Q: How does the starting design sit on its target, the bacterial ribosomal silencing factor RsfS?

The target sequence is: MAVTPFELARIAAVAADDKKAKDILVLDLSDQTDVCDYFVICTGDNARMADSIVDEIREKIRKNTGLSPLSTEGREGLKWILVDYGSVVVHVFQPEVRDYYRLERLWEDAPRVDVGLEA

The starting binder, a nanobody, is: QVQLQESGGGLVQPGGSLRLSCAASGFILRNALMSWVRQAPGEGREWVSFIIIGPGRTYYADSVKGRFTIARDNVKNTLYLLMDSLKSDDTAVYYCAKSKNPWSPPHVEYWGQGTQVTVSS

Modelled complex:
């Protein structure tokens, strides 16, 4: 019930990893904005993989915390799917769109967080 | 009701400068993602710049990096695109856009009507 933003971000990242998402990155935005605490950024090689990653993230967060997203955007043909949980915002990209925007460079001042994906 | 009105376009010679303005009404430029998007004749849309207003994070496409600057004036509720060292390849209609989510530019909920920029000698 009382899940922390860090724990929520970790669950999302682990779910993405379970679905073989690439280049999983967790950014701590708590010093950059007061609107959200973490970004979870990852890549699915195509639309089907990106949808599967999103489904797994939503399922795992629902099962572990009872939370549903405030919104999900981009599943209708965009190559950048956003799943907004408020304190945590999940970004699932296809590769060409990730390379075009380079979201992690936009937030390069934000600390990268180790959430314990594989030792 | 949300409205976005662009201005400041025109004809300019290569190497010249322009300042585009986008006056916003019906919402406050706070915690918004605002973009400048251009479309040349017969081509797709290109996101040339955006800003996440709250944290002030800015993005520039490689094609305009170092030449264009996105800025805002929260008192006037106005977004700007300062364009320097203009090239013929910058010729396009330039649109101001407000994204539905403050973290992701492509899902646009409001578009302006556009302002024409023409760079020719």

A: All structures and outcomes here are computed, not measured, with each effect judged by comparing predicted interfaces. Residues are numbered sequentially along each chain, without an antibody scheme.

Two binder loops make most of the contact. In CDR3, Trp103 lies in a largely hydrophobic patch formed by the target's Thr33, Val35, Cys36, Phe39, Leu82, Val89 and Trp107, while its loop neighbours cover the target's Glu73, Trp80 and Tyr101. CDR2 lies along the target's Tyr100, Tyr101, Leu106 and Trp107. From the framework, Trp47 makes a backbone hydrogen bond to target Tyr100, and Asp62 forms a salt bridge with target Arg102.

Q: Each candidate is built on the best design so far, the incumbent, and compared with it. Is binding impaired by W103M?

A: Yes, predicted binding is impaired. Methionine is hydrophobic, but it probably cannot cover the patch around target Phe39 as a broad, rigid ring does. Its position is too uncertain to describe new contacts.

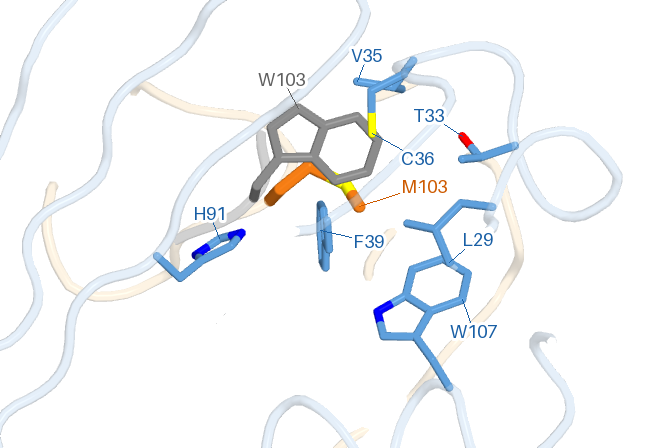
W103M is shown with the old side chain in gray, the new one in orange, and target residues including Val35, Phe39 and Trp107 in blue. Here and below, any dashes link polar atoms that lie close in one sampled model; a bond that most other predictions lack is treated as absent in the text.

Q: Does R57G leave affinity intact?

A: No, predicted affinity drops. The binder's Arg57, in CDR2, hydrogen-bonds to target Gln32, rests against Leu106 and Trp107, and forms a salt bridge with Asp109. Glycine has no side chain for these jobs, which likely explains the loss, though the candidate cannot be placed reliably.

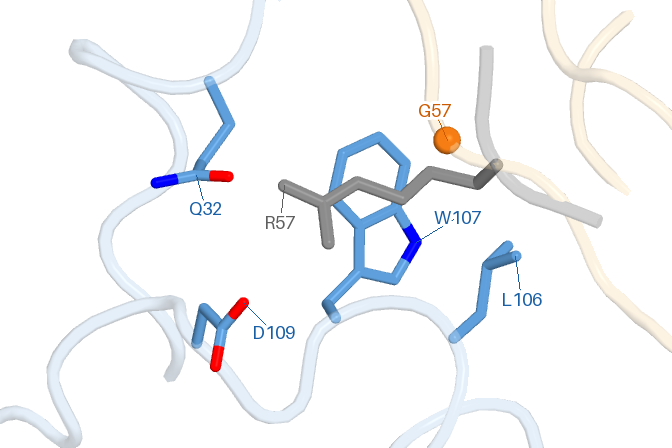
R57G is shown with target Gln32, Leu106, Trp107 and Asp109.

Q: Is binding diminished in the P106M candidate?

A: No, it is predicted to be greatly enhanced, and this becomes the incumbent. Like the proline, the new CDR3 methionine touches target Trp80 and Tyr101, but its longer, flexible side chain may fit those rings better. The loop also adjusts: binder Asn101 gains a hydrogen bond to target Asp84, while binder Pro105 and His107 leave target Tyr101 and Leu78, respectively.

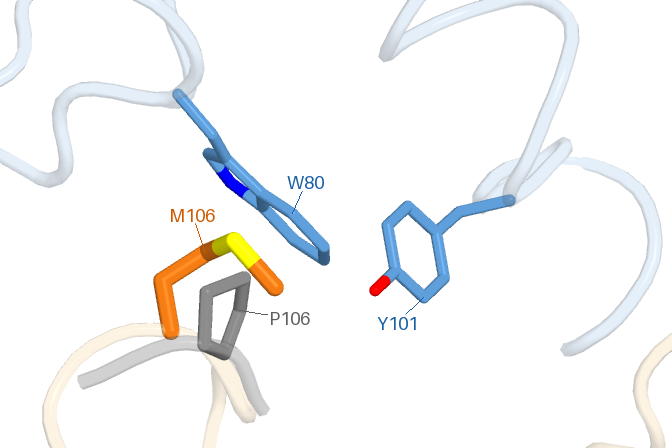
P106M is shown with target Trp80 and Tyr101.

Q: True or false: W103F/M106P binds less tightly than the incumbent.

A: True, far less tightly in the prediction. It shrinks the ring in the target's hydrophobic patch and removes the methionine beside target Trp80 and Tyr101. No dependable pose emerges. Undoing P106M plausibly hurts, but this pair cannot reveal what phenylalanine does alone.

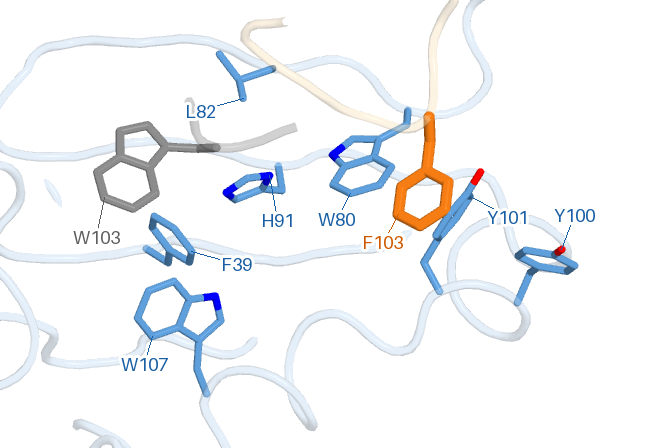
W103F is shown laid onto the earlier design's pose, near target Phe39, Trp80, Leu82 and Trp107.

Q: Does N101H/W103F impair binding?

A: No, predicted binding is roughly preserved, and the incumbent stays. Binder His101 retains the asparagine's contact with target Leu82 and hydrogen bond to Asp84, and also reaches Val89. Binder Phe103 keeps the tryptophan's partners except target Thr33, while binder Ser104 leaves target Trp80. A smaller aromatic ring thus seems acceptable, at least alongside the histidine.

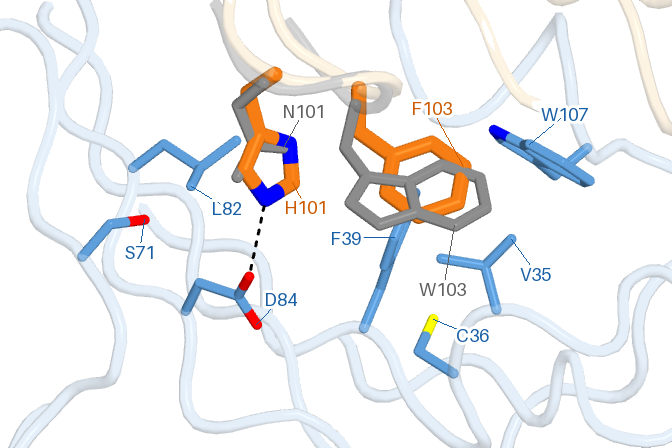
N101H/W103F is shown with target Val35, Phe39, Leu82, Asp84 and Trp107.

Q: Is affinity intact after K100Y?

A: No, computed affinity falls sharply. Lys100, in the binder's CDR3, lies against target Glu73, which tyrosine only grazes. A flexible, positively charged side chain probably suits that acidic neighbour better than a neutral ring, although no salt bridge is modelled.

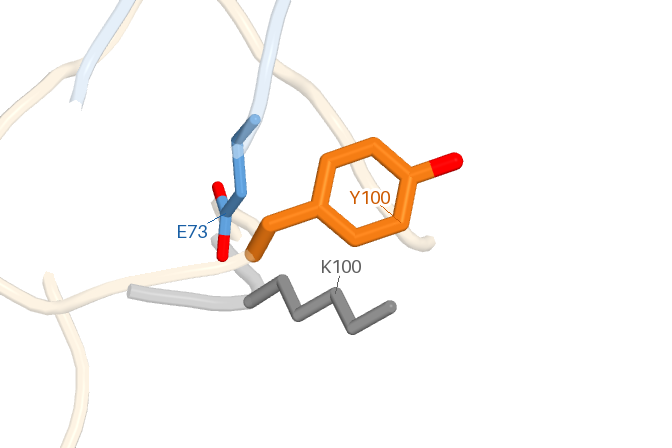
K100Y is shown with target Glu73.

Q: Does the S104E candidate show diminished binding?

A: Yes, predicted binding is greatly diminished. The binder's small Ser104 sits against target Trp80. Glutamate might crowd that spot or be repelled by target Glu73, but without a trustworthy pose both explanations are tentative.

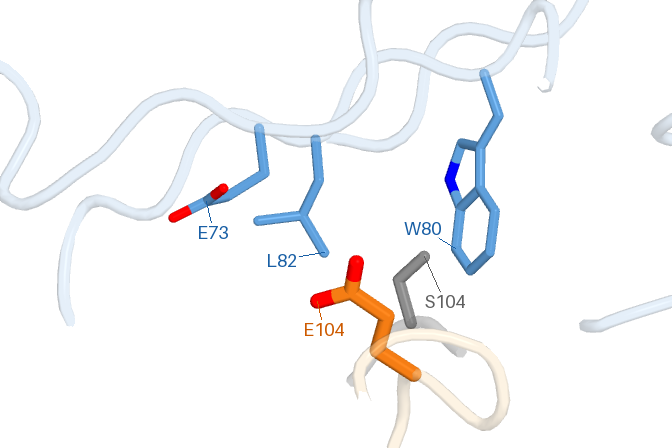
S104E is shown with target Glu73, Trp80 and Leu82.

Q: True or false: I52T/Y59F binds less tightly than the incumbent.

A: False. It is predicted to bind more tightly, and both CDR2 edits are carried forward. Binder Ile52 only brushes target Trp107, and threonine brushes both it and Leu106. The ring at binder position 59 shifts from target Tyr101 and Leu106 to Tyr100 and Tyr101.

Binder Trp47 also regains its backbone hydrogen bond to target Tyr100, binder Ile53 meets target Val35, and binder Pro55 leaves target Trp107. Slightly smaller side chains may let the loop settle better, but neither edit can take the credit alone.

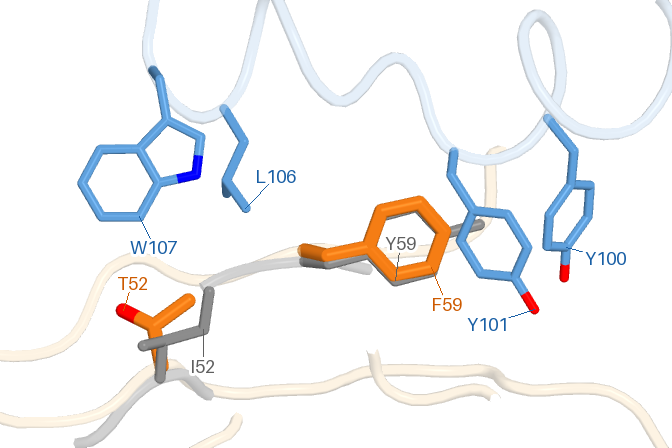
I52T/Y59F is shown with target Tyr100, Tyr101, Leu106 and Trp107.

Q: Is binding impaired by H107F?

A: No, modelled binding is about the same, and the edit is not kept. The binder's His107, in CDR3, touches target Glu73, and phenylalanine adds Gly74, Leu78 and Leu82. The contacts do not explain why this wider footprint brings no gain.

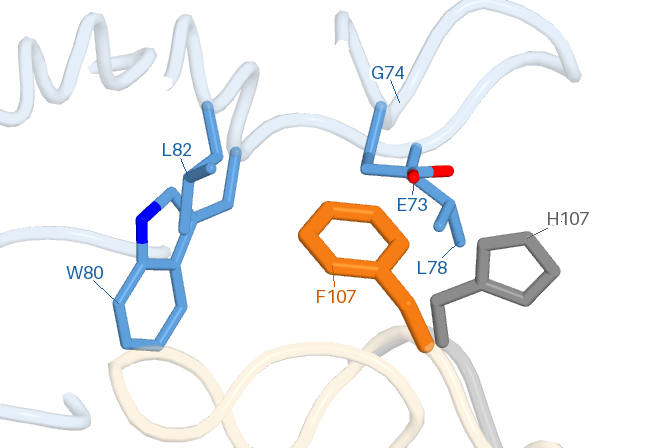
H107F is shown with target Glu73, Gly74, Leu78, Trp80 and Leu82.

Q: Does P102L leave affinity unchanged?

A: No, predicted affinity actually increases, making this the incumbent. Binder Pro102 has no consistent target contact, and leucine only skims target Val35, so direct packing explains little. Removing proline's backbone constraint may instead let CDR3 rearrange.

Binder Asn101 trades target Leu82 and Asp84 for a hydrogen bond to Glu73, binder Trp103 reaches target Leu82, and binder His107 hydrogen-bonds to the backbone of target Trp80. In CDR2, Arg57 loses its bond to target Gln32.

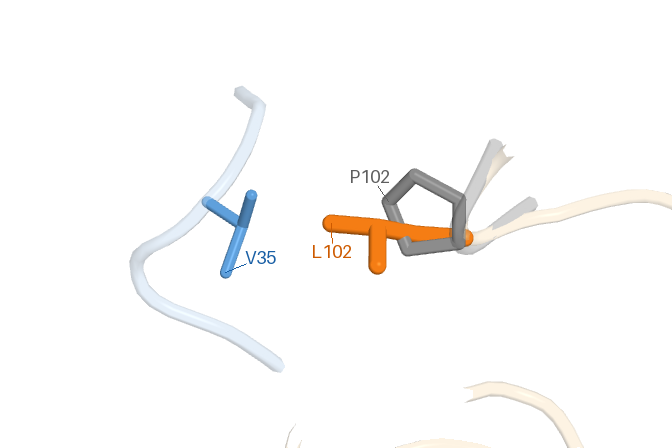
P102L is shown with target Val35.

Q: Is binding diminished with R57Y?

A: Yes, the predicted loss is large. The binder's arginine now hydrogen-bonds to the backbone of target Leu106 and still pairs with Asp109. Tyrosine keeps the packing against target Leu106 and Trp107 and hydrogen-bonds to Gln32 and Asp109, but cannot form a salt bridge. The missing charge may matter, as may the framework's lost contacts with target Tyr100, Tyr101 and Arg102.

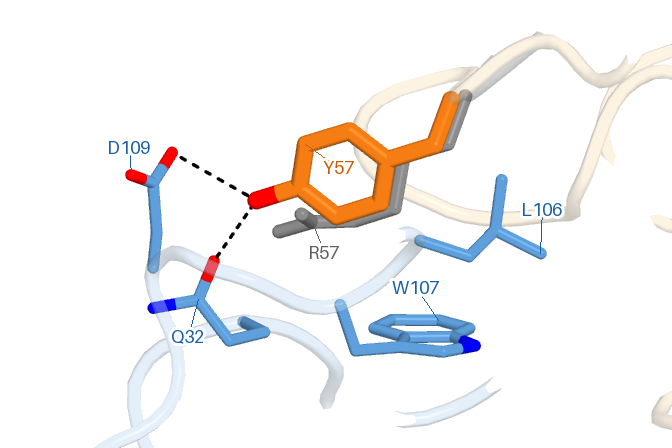
R57Y is shown with target Gln32, Leu106, Trp107 and Asp109.

Q: True or false: F59T holds the target less tightly than the incumbent does.

A: True, by a wide predicted margin. The binder's Phe59 rests against target Tyr100 and Tyr101, whereas threonine touches Leu106 instead. Binder Phe50 also loses target Tyr101, suggesting that the ring at 59 supports an aromatic cluster across the interface.

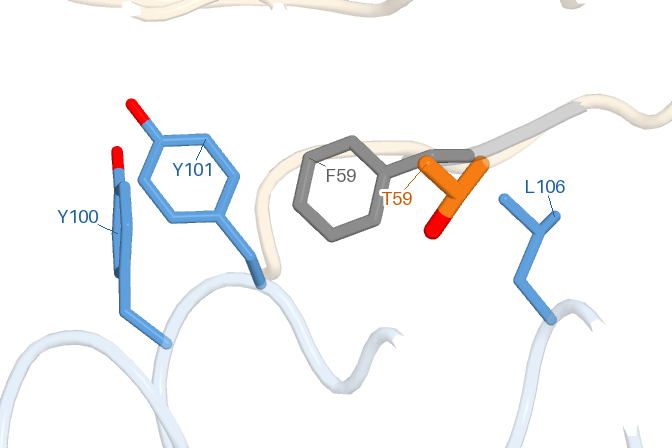
F59T is shown with target Tyr100, Tyr101 and Leu106.

Q: Does F59Q impair binding?

A: Yes, it is expected to. The glutamine hydrogen-bonds to the backbone of target Arg102, and the backbone of binder Tyr60 bonds to that residue too. However, position 59 leaves both target tyrosines, and binder Phe50 again loses target Tyr101. The polar gains apparently do not repay the aromatic packing.

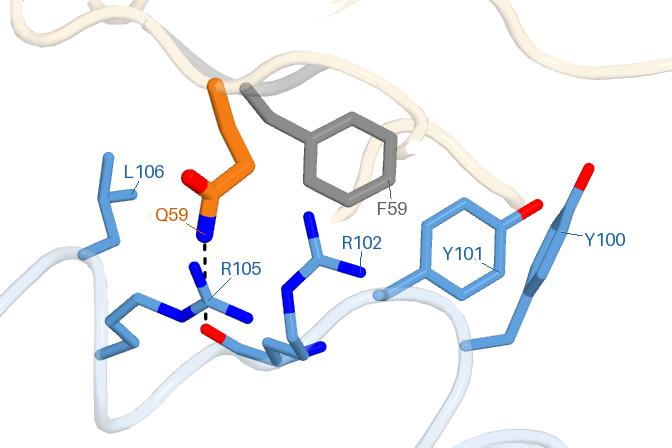
F59Q is shown with target Tyr100, Tyr101, Arg102 and Leu106.

Q: Does S104G leave affinity intact?

A: No, predicted affinity drops steeply. Glycine hardly reaches the serine's partner, target Trp80, and binder Lys100 loses target Glu73. Since N101H/W103F tolerates losing the Trp80 contact, added flexibility in CDR3 may be the better explanation.

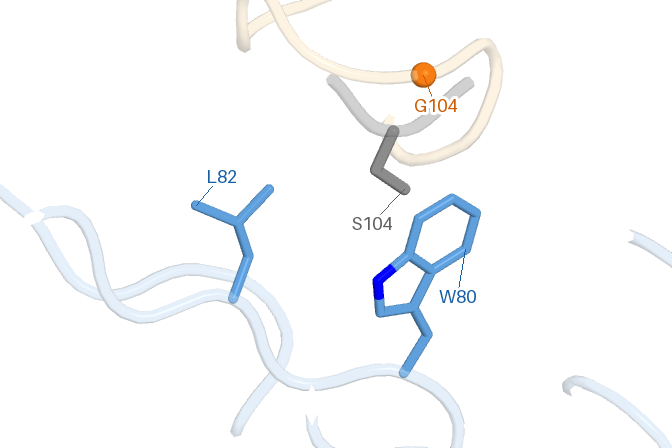
S104G is shown with target Trp80 and Leu82.

Q: Is binding diminished in the R57S candidate?

A: Yes, greatly, according to the prediction. Serine still touches target Leu106 but loses the hydrogen bond to its backbone, the packing against Trp107 and the salt bridge with Asp109. Binder His107 also loses its bond to target Trp80. Taken with the glycine and tyrosine results, this suggests that position 57 needs both reach and positive charge.

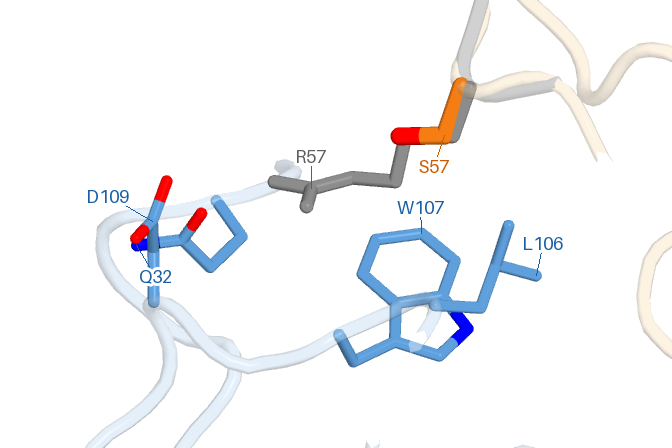
R57S is shown with target Gln32, Leu106, Trp107 and Asp109.

Q: True or false: T52I/F59Y binds less tightly than the incumbent.

A: True, predicted binding is much weaker. Where the binder's threonine grazes target Leu106, isoleucine rests against Trp107. Binder Tyr59 keeps both target tyrosines and adds a hydrogen bond to the backbone of Tyr100. Packing also grows around target Trp107 and Leu78, yet binder Arg57 loses its bond to target Leu106, and binder Asn101 its packing against target Glu73. These mixed changes do not readily explain so large a drop, but the direction agrees with the earlier I52T/Y59F result.

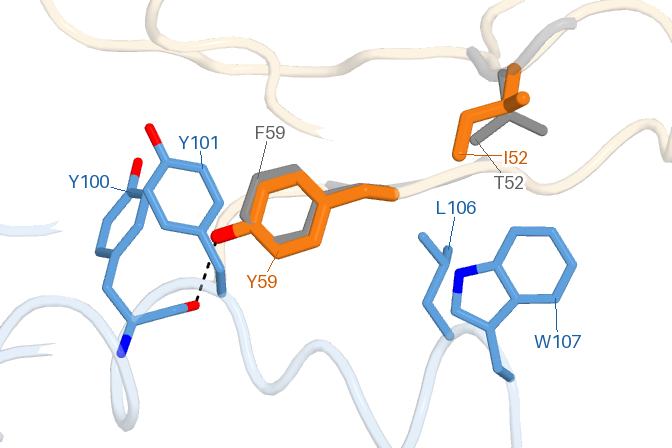
T52I/F59Y is shown with target Tyr100, Tyr101, Leu106 and Trp107.

Q: Which design comes out best overall?

A: The one carrying I52T/Y59F/P102L/M106 in place of the starting residues, that is, I52T/Y59F/P102L/P106M. It is predicted to bind far better than the start, with a confidently modelled interface.

Its sequence is: QVQLQESGGGLVQPGGSLRLSCAASGFILRNALMSWVRQAPGEGREWVSFITIGPGRTFYADSVKGRFTIARDNVKNTLYLLMDSLKSDDTAVYYCAKSKNLWSPMHVEYWGQGTQVTVSS

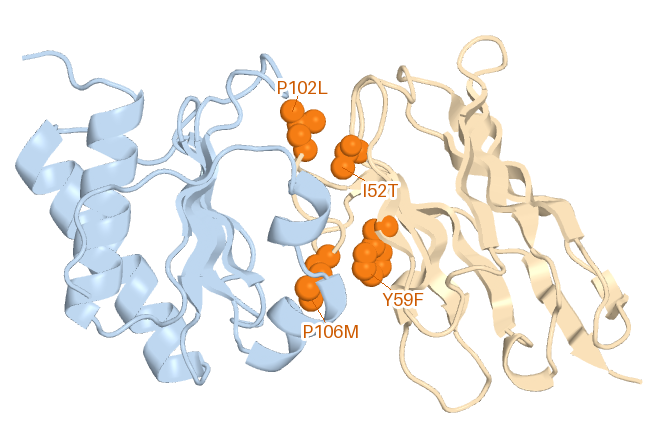
The whole final complex is shown with the target in pale blue, the binder in pale orange, and side chains that differ from the start as orange spheres.

Q: What does this target want from a binder?

A: In CDR3, the predictions favor an aromatic ring at 103 for the hydrophobic patch around target Phe39, and methionine at 106 against target Trp80 and Tyr101. They also prefer leucine to proline at binder position 102, serine at 104, and lysine at 100 beside target Glu73.

In CDR2, they favor arginine at 57, lying along target Leu106 and Trp107 to pair with Asp109. Phenylalanine at binder position 59, accompanied by threonine at 52, suits target Tyr100 and Tyr101.

They argue against giving up the binder's positive side chains at 57 and 100, replacing the rings at 59 and 103 with nonaromatic groups, or putting glycine or glutamate at 104. Extra contacts alone, as with phenylalanine at binder position 107, need not improve predicted binding.